Changes to a nanobody against an HTH merR-type domain

The target is an HTH merR-type domain-containing protein from Lactobacillaceae, and the sequence used may be a single domain of it. Proteins of the MerR family are typically DNA-binding regulators of transcription. The binder is a nanobody of 118 residues, numbered here sequentially along the chain. All structures and rankings below are a computational model's predictions; none of them has been observed in an experiment.

Target sequence: MAYSIGQVAEKTGLSSYTLRYYDKEGLMPFVHRGNGGRREFTENDMDFVDLISCLKETGMSLKEIRDFVKYVNGRQYYFGRTISYV

Starting nanobody: QVQLQESGGGLVQAGGSLRLSCAASGTTDGIELMGWYRQAPGKERELVAGILLDGYIIYADSVKSRFTISRDNAKNTVYLQMNSLKPEDTAVYYCAAITLRGRPYLYWGQGTQVTVSS

Modelled complex:
Amino acid sequence: MAYSIGQVAEKTGLSSYTLRYYDKEGLMPFVHRGNGGRREFTENDMDFVDLISCLKETGMSLKEIRDFVKYVNGRQYYFGRTISYV
Amino acid sequence: QVQLQESGGGLVQAGGSLRLSCAASGTTDGIELMGWYRQAPGKERELVAGILLDGYIIYADSVKSRFTISRDNAKNTVYLQMNSLKPEDTAVYYCAAITLRGRPYLYWGQGTQVTVSS
Repeated sequence: MAYSIGQVAEKTGLSSYTLRYYDKEGLMPFVHRGNGGRREFTENDMDFVDLISCLKETGMSLKEIRDFVKYVNGRQYYFGRTISYV
Repeated sequence: QVQLQESGGGLVQAGGSLRLSCAASGTTDGIELMGWYRQAPGKERELVAGILLDGYIIYADSVKSRFTISRDNAKNTVYLQMNSLKPEDTAVYYCAAITLRGRPYLYWGQGTQVTVSS
């Protein structure tokens, strides 16, 4: 199932502005674009969004967050389902 | 809920060493990331070091080669060995944990003071 950026904003409680800012800063490399060029978020992608928000709250720099997300995404972490998919 | 308890802070002369510990208790079976952050007076909180359950480690550039993070997964405890301490390392050091079972959630310790005198 794919969610639009507006649906992700509604479900996460973040503003669409914040999500677009995350995307602009390269924090969401995991998000795919569908045939019409629209962003398509999976449920796992929404957990990544929540993780990014946690990391920003800790005081990590944008660069540190990018490197961390790239590592976690490359390892195919599935929040809430990781232990089930290995 | 996760509770984090730091220990090992104190006063040390420049060039000295300290070892910080942070023990996690409560519902710890989802803790993926543990780490140390610090905040000096008048400055924003910054990463010091983080360690994932799989052993992946991140250090801030300013502490690389001087600080070593390690983790005892059986005890849910993270350690920070701080060597060659400098006055600019003076700060309150906070332990943090992020759980990834369910939605990600961030927990903080209460902090421990590290003071490095010249």

In the predicted complex, the starting design sits across two helical stretches of the target and the loops beside them. CDR3 covers the first stretch: I98 and P104 rest against the target's L51, with P104 also touching D47 and D50, while R103 forms a salt bridge with D50. L106 reaches C54, E57 and T58, and L100 leans on F79 in a loop. CDR2 covers the second stretch, where L52 and I58 meet F68, Y56 lies against Y71, and D54 pairs with both Y71 and R75. In CDR1, E32 hydrogen-bonds to Y77. The framework contributes as well: Y37 and W108 sit against T58, L47 touches M60 and E64, and R45 hydrogen-bonds to the backbone of E57 and T58.

1. The first candidate carries three replacements, L33Y in CDR1, Y56F in CDR2 and P104S in CDR3. It ranks about level with the starting design, which remains the best design so far. L33 only grazes the target's L55, whereas Y33 lies against L55 and M60. F56 keeps Y71 and adds F68. S104 gives up D47 and L51 but gains a hydrogen bond from its own backbone to D50. Elsewhere R103 loses its salt bridge with D50. Gains and losses may simply offset each other, and the three replacements can't be separated.

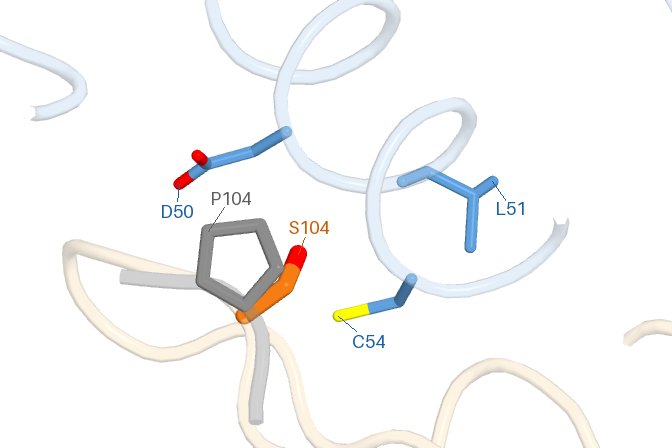
Close-up of P104S, with the old side chain in gray, the new one in orange and the target's D50, L51 and C54 in blue. In every panel, a dashed line is a polar contact in that particular model; only those that persist from model to model count as bonds in the text.

2. The next candidate combines L33F in CDR1 with I58P in CDR2. Its predicted rank is again about the same, so the starting design stays in place. F33 makes fuller contact with L55 than L33 does, while P58 is left just brushing F68, where I58 rests firmly. The whole binder also settles a little differently, and D54 trades its hydrogen bond to Y71 for contact with Y77. The larger aromatic at 33 may make up for what is lost at 58, though the pair can't show this.

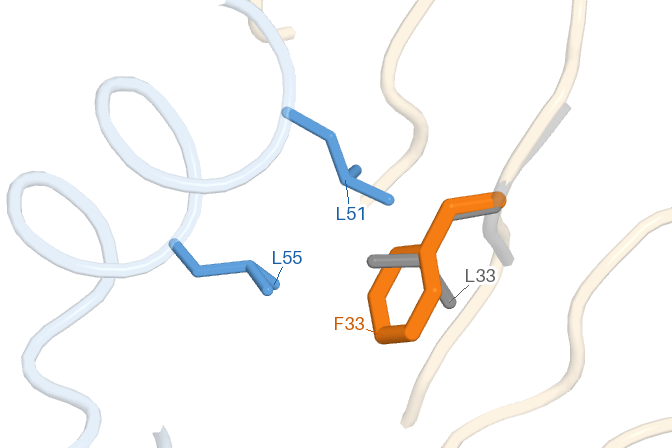
Close-up of L33F, with the target's L51 and L55.

3. This candidate pairs D54Q in CDR2 with P104R in CDR3. It ranks far lower than the best design so far and is not carried forward. D54 holds Y71 and forms a salt bridge with R75; Q54 turns to Y77 instead, with a hydrogen bond. R104 finds no lasting contact in place of P104's D47, D50 and L51. The binder shifts, and R45 loses its hydrogen bonds to the backbone of E57 and T58. Glutamine is neutral, so the charge pairing with R75 is necessarily gone, which probably contributes.

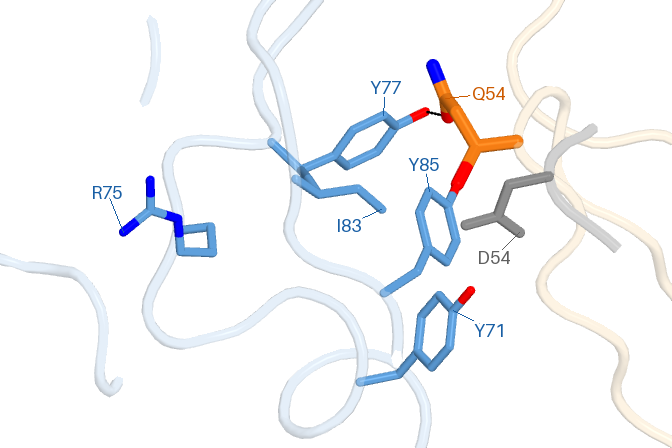
Close-up of D54Q, with the target's Y71, R75, Y77, I83 and Y85.

4. Here the replacements are D54W in CDR2, with I98L and G102A in CDR3. The candidate is a far poorer predicted binder, and the starting design is kept. In that design D54 pairs with Y71 and R75, I98 rests on L51, and G102 touches nothing consistently. For the new version the model finds no placement it can trust, so there are no new contacts to compare. Tryptophan is both bulky and uncharged where a small acid had been, a plausible problem, but I98L and G102A may share the blame.

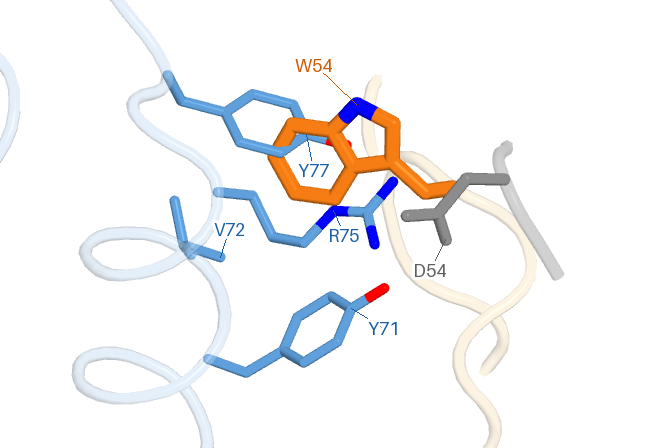
Close-up of D54W, with the target's Y71, V72, R75 and Y77.

5. Two CDR2 replacements come next, Y56F and I58N. This candidate ranks lower, by a plain margin, and is dropped. F56 still lies against Y71, just as Y56 does. I58, by contrast, rests on F68, while N58 merely skims E64. Y37 also loses M60. A polar side chain is a weaker match for the greasy face of F68, which is the likelier cause, since the aromatic contact at 56 survives.

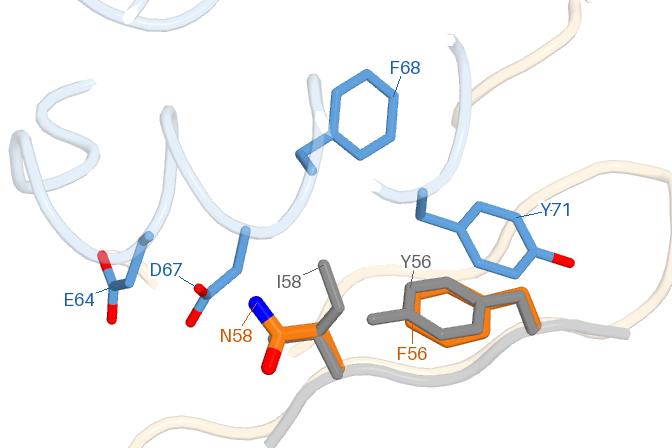
Close-up of Y56F and I58N, with the target's E64, D67, F68 and Y71.

6. This candidate makes two conservative-looking replacements, E32D in CDR1 and D54N in CDR2. It is a poorer predicted binder than the best design so far, which is retained. D32 keeps both the contact and the hydrogen bond that E32 has with Y77. N54 is different: it loses the hydrogen bond to Y71 and the salt bridge with R75, and only skims Y71 and Y77. Asparagine is close to aspartate in size but carries no charge, so the lost pairing with R75 may matter. L106 also slips off C54.

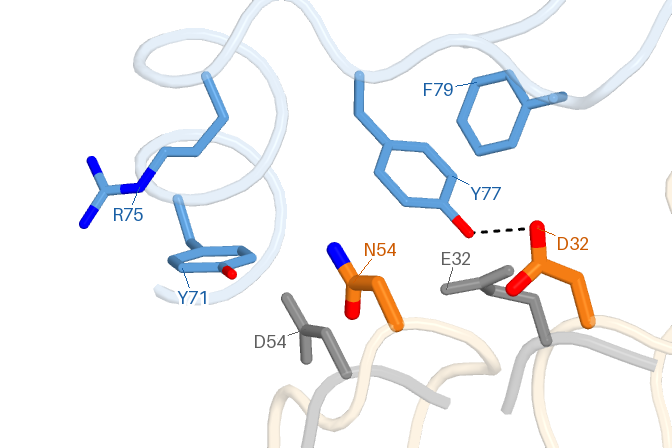
Close-up of D54N and E32D, with the target's Y71, R75, Y77 and F79.

7. Y56F returns, now joined by R103K in CDR3. The predicted rank hardly moves, and the starting design remains the reference. F56 again rests on Y71 as the tyrosine does. K103 gives up the salt bridge that R103 makes with D50 and stays only loosely near it. Elsewhere L100 gains L51 and L106 loses C54. Lysine does keep a positive charge beside an acidic residue, which may be why the change is tolerated here.

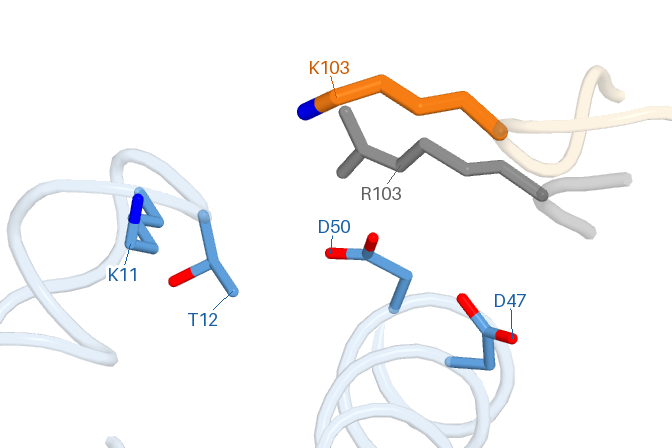
Close-up of R103K, with the target's K11, T12, D47 and D50.

8. The replacements in this candidate are D54I in CDR2 and L106Y in CDR3. It ranks plainly lower and is set aside. I54 still lies against Y71 but has neither the hydrogen bond nor the salt bridge with R75 that D54 provides. Y106 keeps all of L106's neighbors, C54, E57 and T58, and adds a hydrogen bond to E57. With position 106 apparently well satisfied, the loss of charge at 54 is the more natural suspect, though L47 and L52 also lose contacts and the two replacements were never separated.

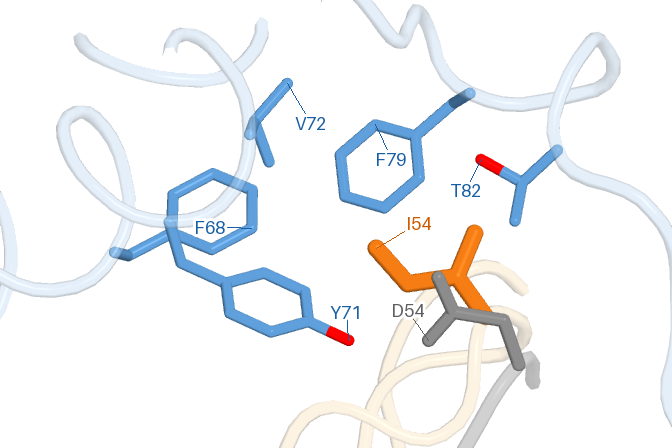
Close-up of D54I, with the target's F68, Y71, V72, F79 and T82.

9. Two CDR3 replacements follow, G102T and P104N. The candidate is a poorer predicted binder, and the best design so far is unchanged. Neither G102 nor T102 has a lasting contact with the target. P104 spans D47, D50 and L51, while N104 leaves all three and rests on C54. I98 gains C54 and Y56 gains F68, but L52 loses Y71. The narrower footprint at 104 probably hurts, though T102 can't be excluded.

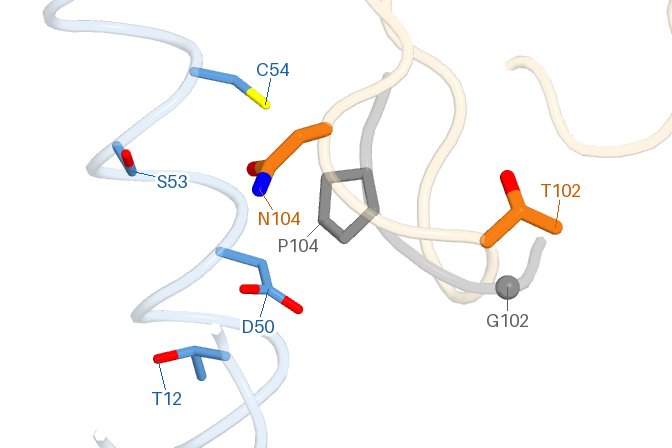
Close-up of P104N and G102T, with the target's T12, D50, S53 and C54.

10. This candidate carries I58W in CDR2 and R103Y in CDR3. It ranks far lower and is rejected. In the best design so far, I58 rests on F68 and R103 forms its salt bridge with D50. The model gives no dependable placement for the altered binder, so what W58 and Y103 would touch is unknown. Tyrosine lacks the positive charge that suits D50, a possible factor, but the bulk of W58 might do as much harm.

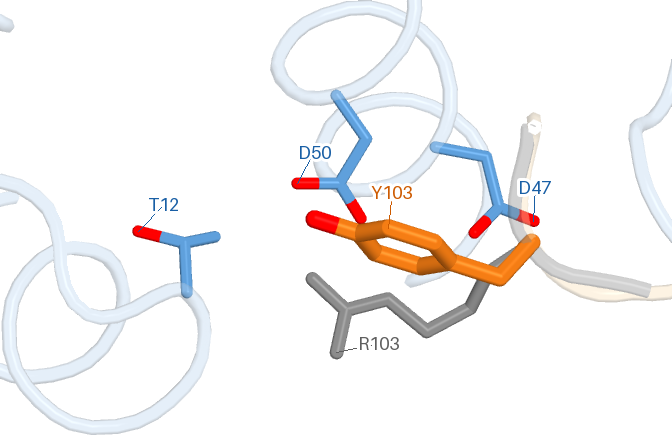
Close-up of R103Y, with the target's T12, D47 and D50.

11. Both replacements are now in CDR3: I98F and R103D. The result is a far poorer predicted binder, and the starting design stands. I98 sits against L51 and R103 pairs with D50. Again no trustworthy arrangement emerges for the new version. R103D reverses the charge and would set an acid near an acid, so repulsion is a reasonable inference, with I98F as an unresolved second suspect.

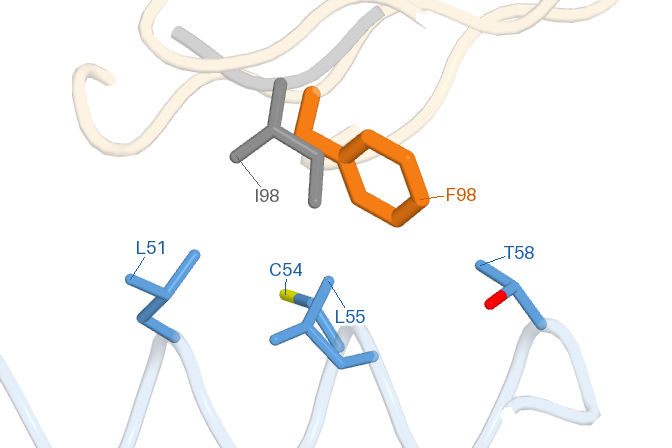
Close-up of I98F, with the target's L51, C54, L55 and T58.

12. Three replacements arrive together, Y56R in CDR2 with G102D and L106W in CDR3. The candidate ranks far lower than the best design so far and goes no further. Y56 lies against Y71, L106 fills the space by C54, E57 and T58, and G102 has no steady partner. The altered binder can't be placed reliably, so its contacts explain nothing. Arginine at 56 removes the aromatic ring facing Y71, which may be part of the trouble, but no single replacement can be singled out.

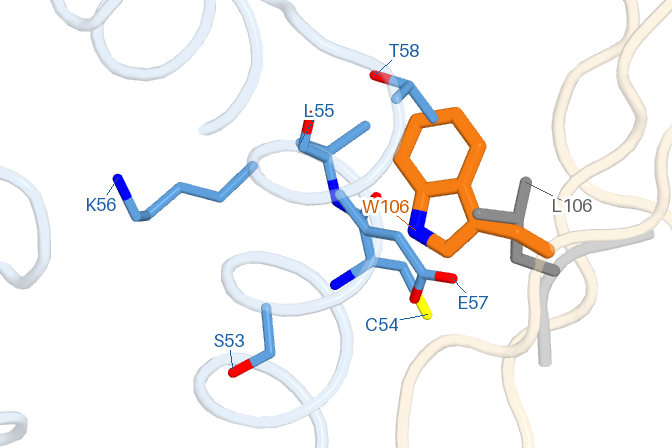
Close-up of L106W, with the target's S53, C54, L55, K56, E57 and T58.

13. R103Y appears again, this time with L33V in CDR1. The candidate is a far poorer predicted binder, and the starting design is still the one to beat. L33 does little more than graze L55, whereas R103 holds D50 in a salt bridge. Once more the prediction offers no firm position for the new side chains. Losing the positive charge opposite D50 is the likelier explanation, since R103Y has now accompanied a large drop with two different partners, but V33 is not cleared.

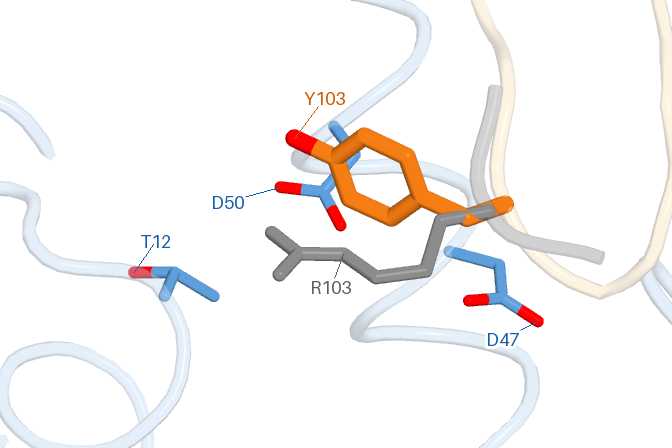
Close-up of R103Y, with the target's T12, D47 and D50.

14. This candidate places two tyrosines in CDR3, L100Y and P104Y. It ranks higher, by a plain margin, and becomes the best design so far, so both replacements are carried forward. L100 leans only on F79; Y100 moves to D47, G80 and R81, with hydrogen bonds to D47 and R81. Y104 keeps P104's contacts with D47, D50 and L51, adds F79, and gains a hydrogen bond from its backbone to D50. Tyrosine offers both an aromatic surface and a polar group, which suits this mixed patch, though the share owed to each replacement is unknown.

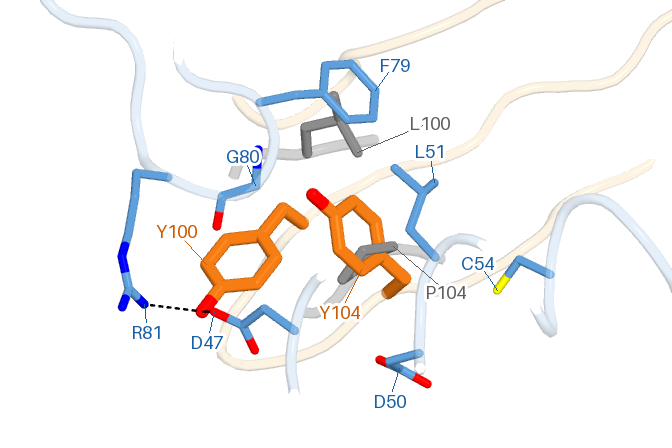
Close-up of P104Y and L100Y, with the target's D47, D50, L51, C54, F79, G80 and R81.

15. Built on the two tyrosines, the next candidate adds D54S and Y56D in CDR2 and I98L in CDR3. It ranks far lower, and the two-tyrosine design is kept. There D54 hydrogen-bonds to Y71, Y56 lies against the same residue, and I98 lightly touches L51, C54 and L55. The model can't position the altered binder with any assurance. Y56D swaps an aromatic ring for a small acid, a likely loss beside Y71, but it comes with two other replacements.

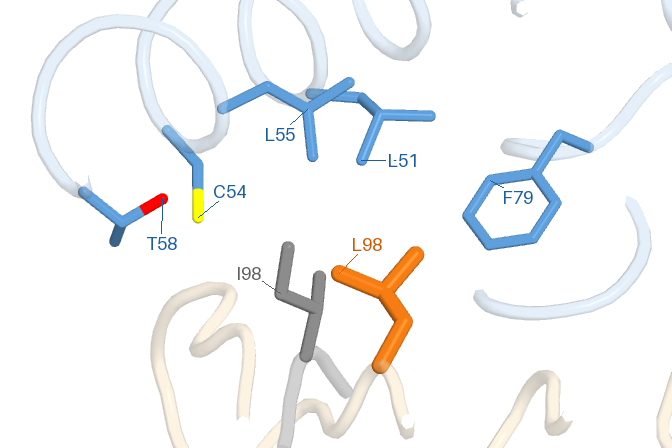
Close-up of I98L, with the target's L51, C54, L55, T58 and F79.

16. Three CDR3 replacements are made here: I98V, G102H and R103K. The candidate is a poorer predicted binder than the two-tyrosine design, which stays in place. V98 rests on C54, whereas I98 skims L51, C54 and L55. H102 loses the faint touch G102 has on D47, and K103 only brushes D50 instead of forming a salt bridge. Y100 also loses R81. The weaker hold on D50 may contribute, but R103K came without a penalty earlier, so it is not a full explanation.

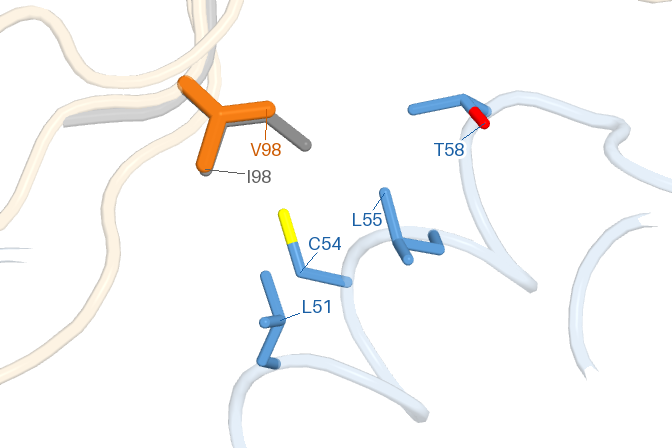
Close-up of I98V, with the target's L51, C54, L55 and T58.

17. This candidate changes G30N in CDR1, and L53I and G55V in CDR2. It is a better predicted binder, by a plain margin, and becomes the best design so far; all three replacements are carried forward. L53 has no steady contact, while I53 rests on F68, Y77 and F79. V55 just grazes Y71, and N30, like G30, touches nothing lasting. Y56 gains F68, I58 moves from F68 to E64, and D54 loses its hydrogen bond to Y71. A greasy side chain among three aromatics is a sensible source of the gain, though it is not isolated.

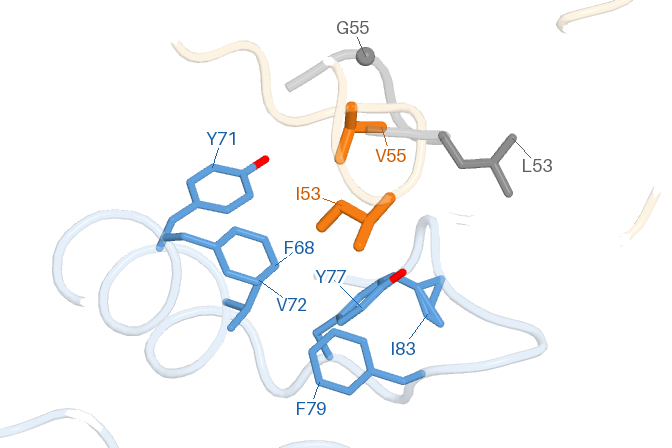
Close-up of L53I and G55V, with the target's F68, Y71, V72, Y77, F79 and I83.

18. The replacements are now L33M in CDR1, with Y100G and L106F in CDR3. The candidate ranks far lower, and the design with I53 is kept. Y100 hydrogen-bonds to D47 and touches G80; G100, having no side chain, reaches nothing. F106 holds T58 but loses E57, and M33 loses its slight touch on L55. The salt bridge between R103 and D50 disappears too. Removing the tyrosine is the most obvious loss, but the other two replacements may add to it.

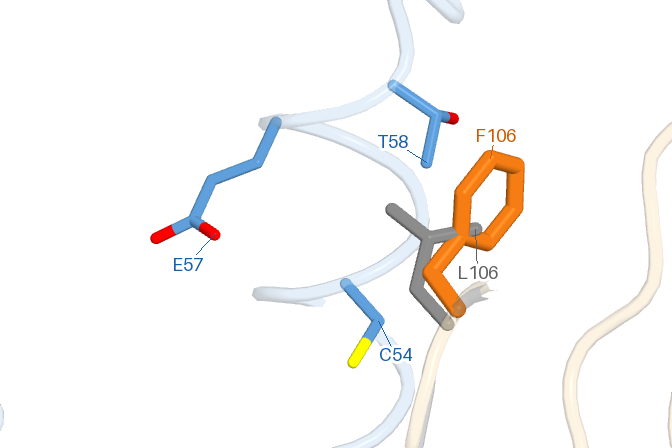
Close-up of L106F, with the target's C54, E57 and T58.

The overall best is therefore the starting nanobody with L100Y and P104Y, then G30N, L53I and G55V. It ranks far higher than the start, and its predicted interface is a confident one.

Final nanobody: QVQLQESGGGLVQAGGSLRLSCAASGTTDNIELMGWYRQAPGKERELVAGILIDVYIIYADSVKSRFTISRDNAKNTVYLQMNSLKPEDTAVYYCAAITYRGRYYLYWGQGTQVTVSS

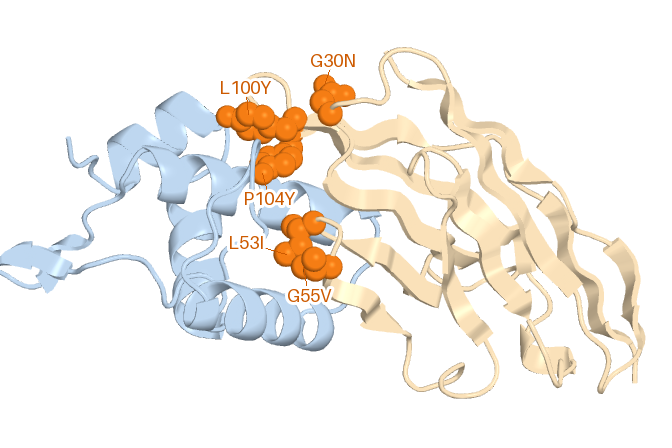
The whole final complex, with the target in pale blue, the binder in pale orange and the side chains that differ from the start as orange spheres.

What the predictions favor is a binder that meets both acidic and greasy patches on this target. Around D47 and D50, they favor tyrosine at 100 and 104 and a positive charge at 103. Arginine is the safer choice at 103: lysine is tolerated once but falls within a poorer candidate later, and tyrosine or aspartate appears only in large drops. At 104, serine is roughly neutral in company, while asparagine and arginine accompany losses.

Around F68, Y71, Y77 and F79, the favored side chains are greasy or aromatic. Isoleucine at 53 fits well, and position 56 wants an aromatic ring, with phenylalanine about as good as tyrosine; arginine and aspartate there come with large drops. At 58, isoleucine looks preferable to asparagine or tryptophan, though proline passes without a clear cost. Aspartate at 54 is best left alone, since every replacement tried accompanies a decline, even though its contacts weaken in the final design.

Near L51, C54, E57 and T58, the predictions favor keeping isoleucine at 98 and leucine at 106, as no substitute at either place comes with a gain. Position 33 tolerates tyrosine or phenylalanine without clear benefit, and changes at 102 never accompany an improvement. Most of these replacements were tried in company, so each lesson is a lead to test singly, not a settled rule.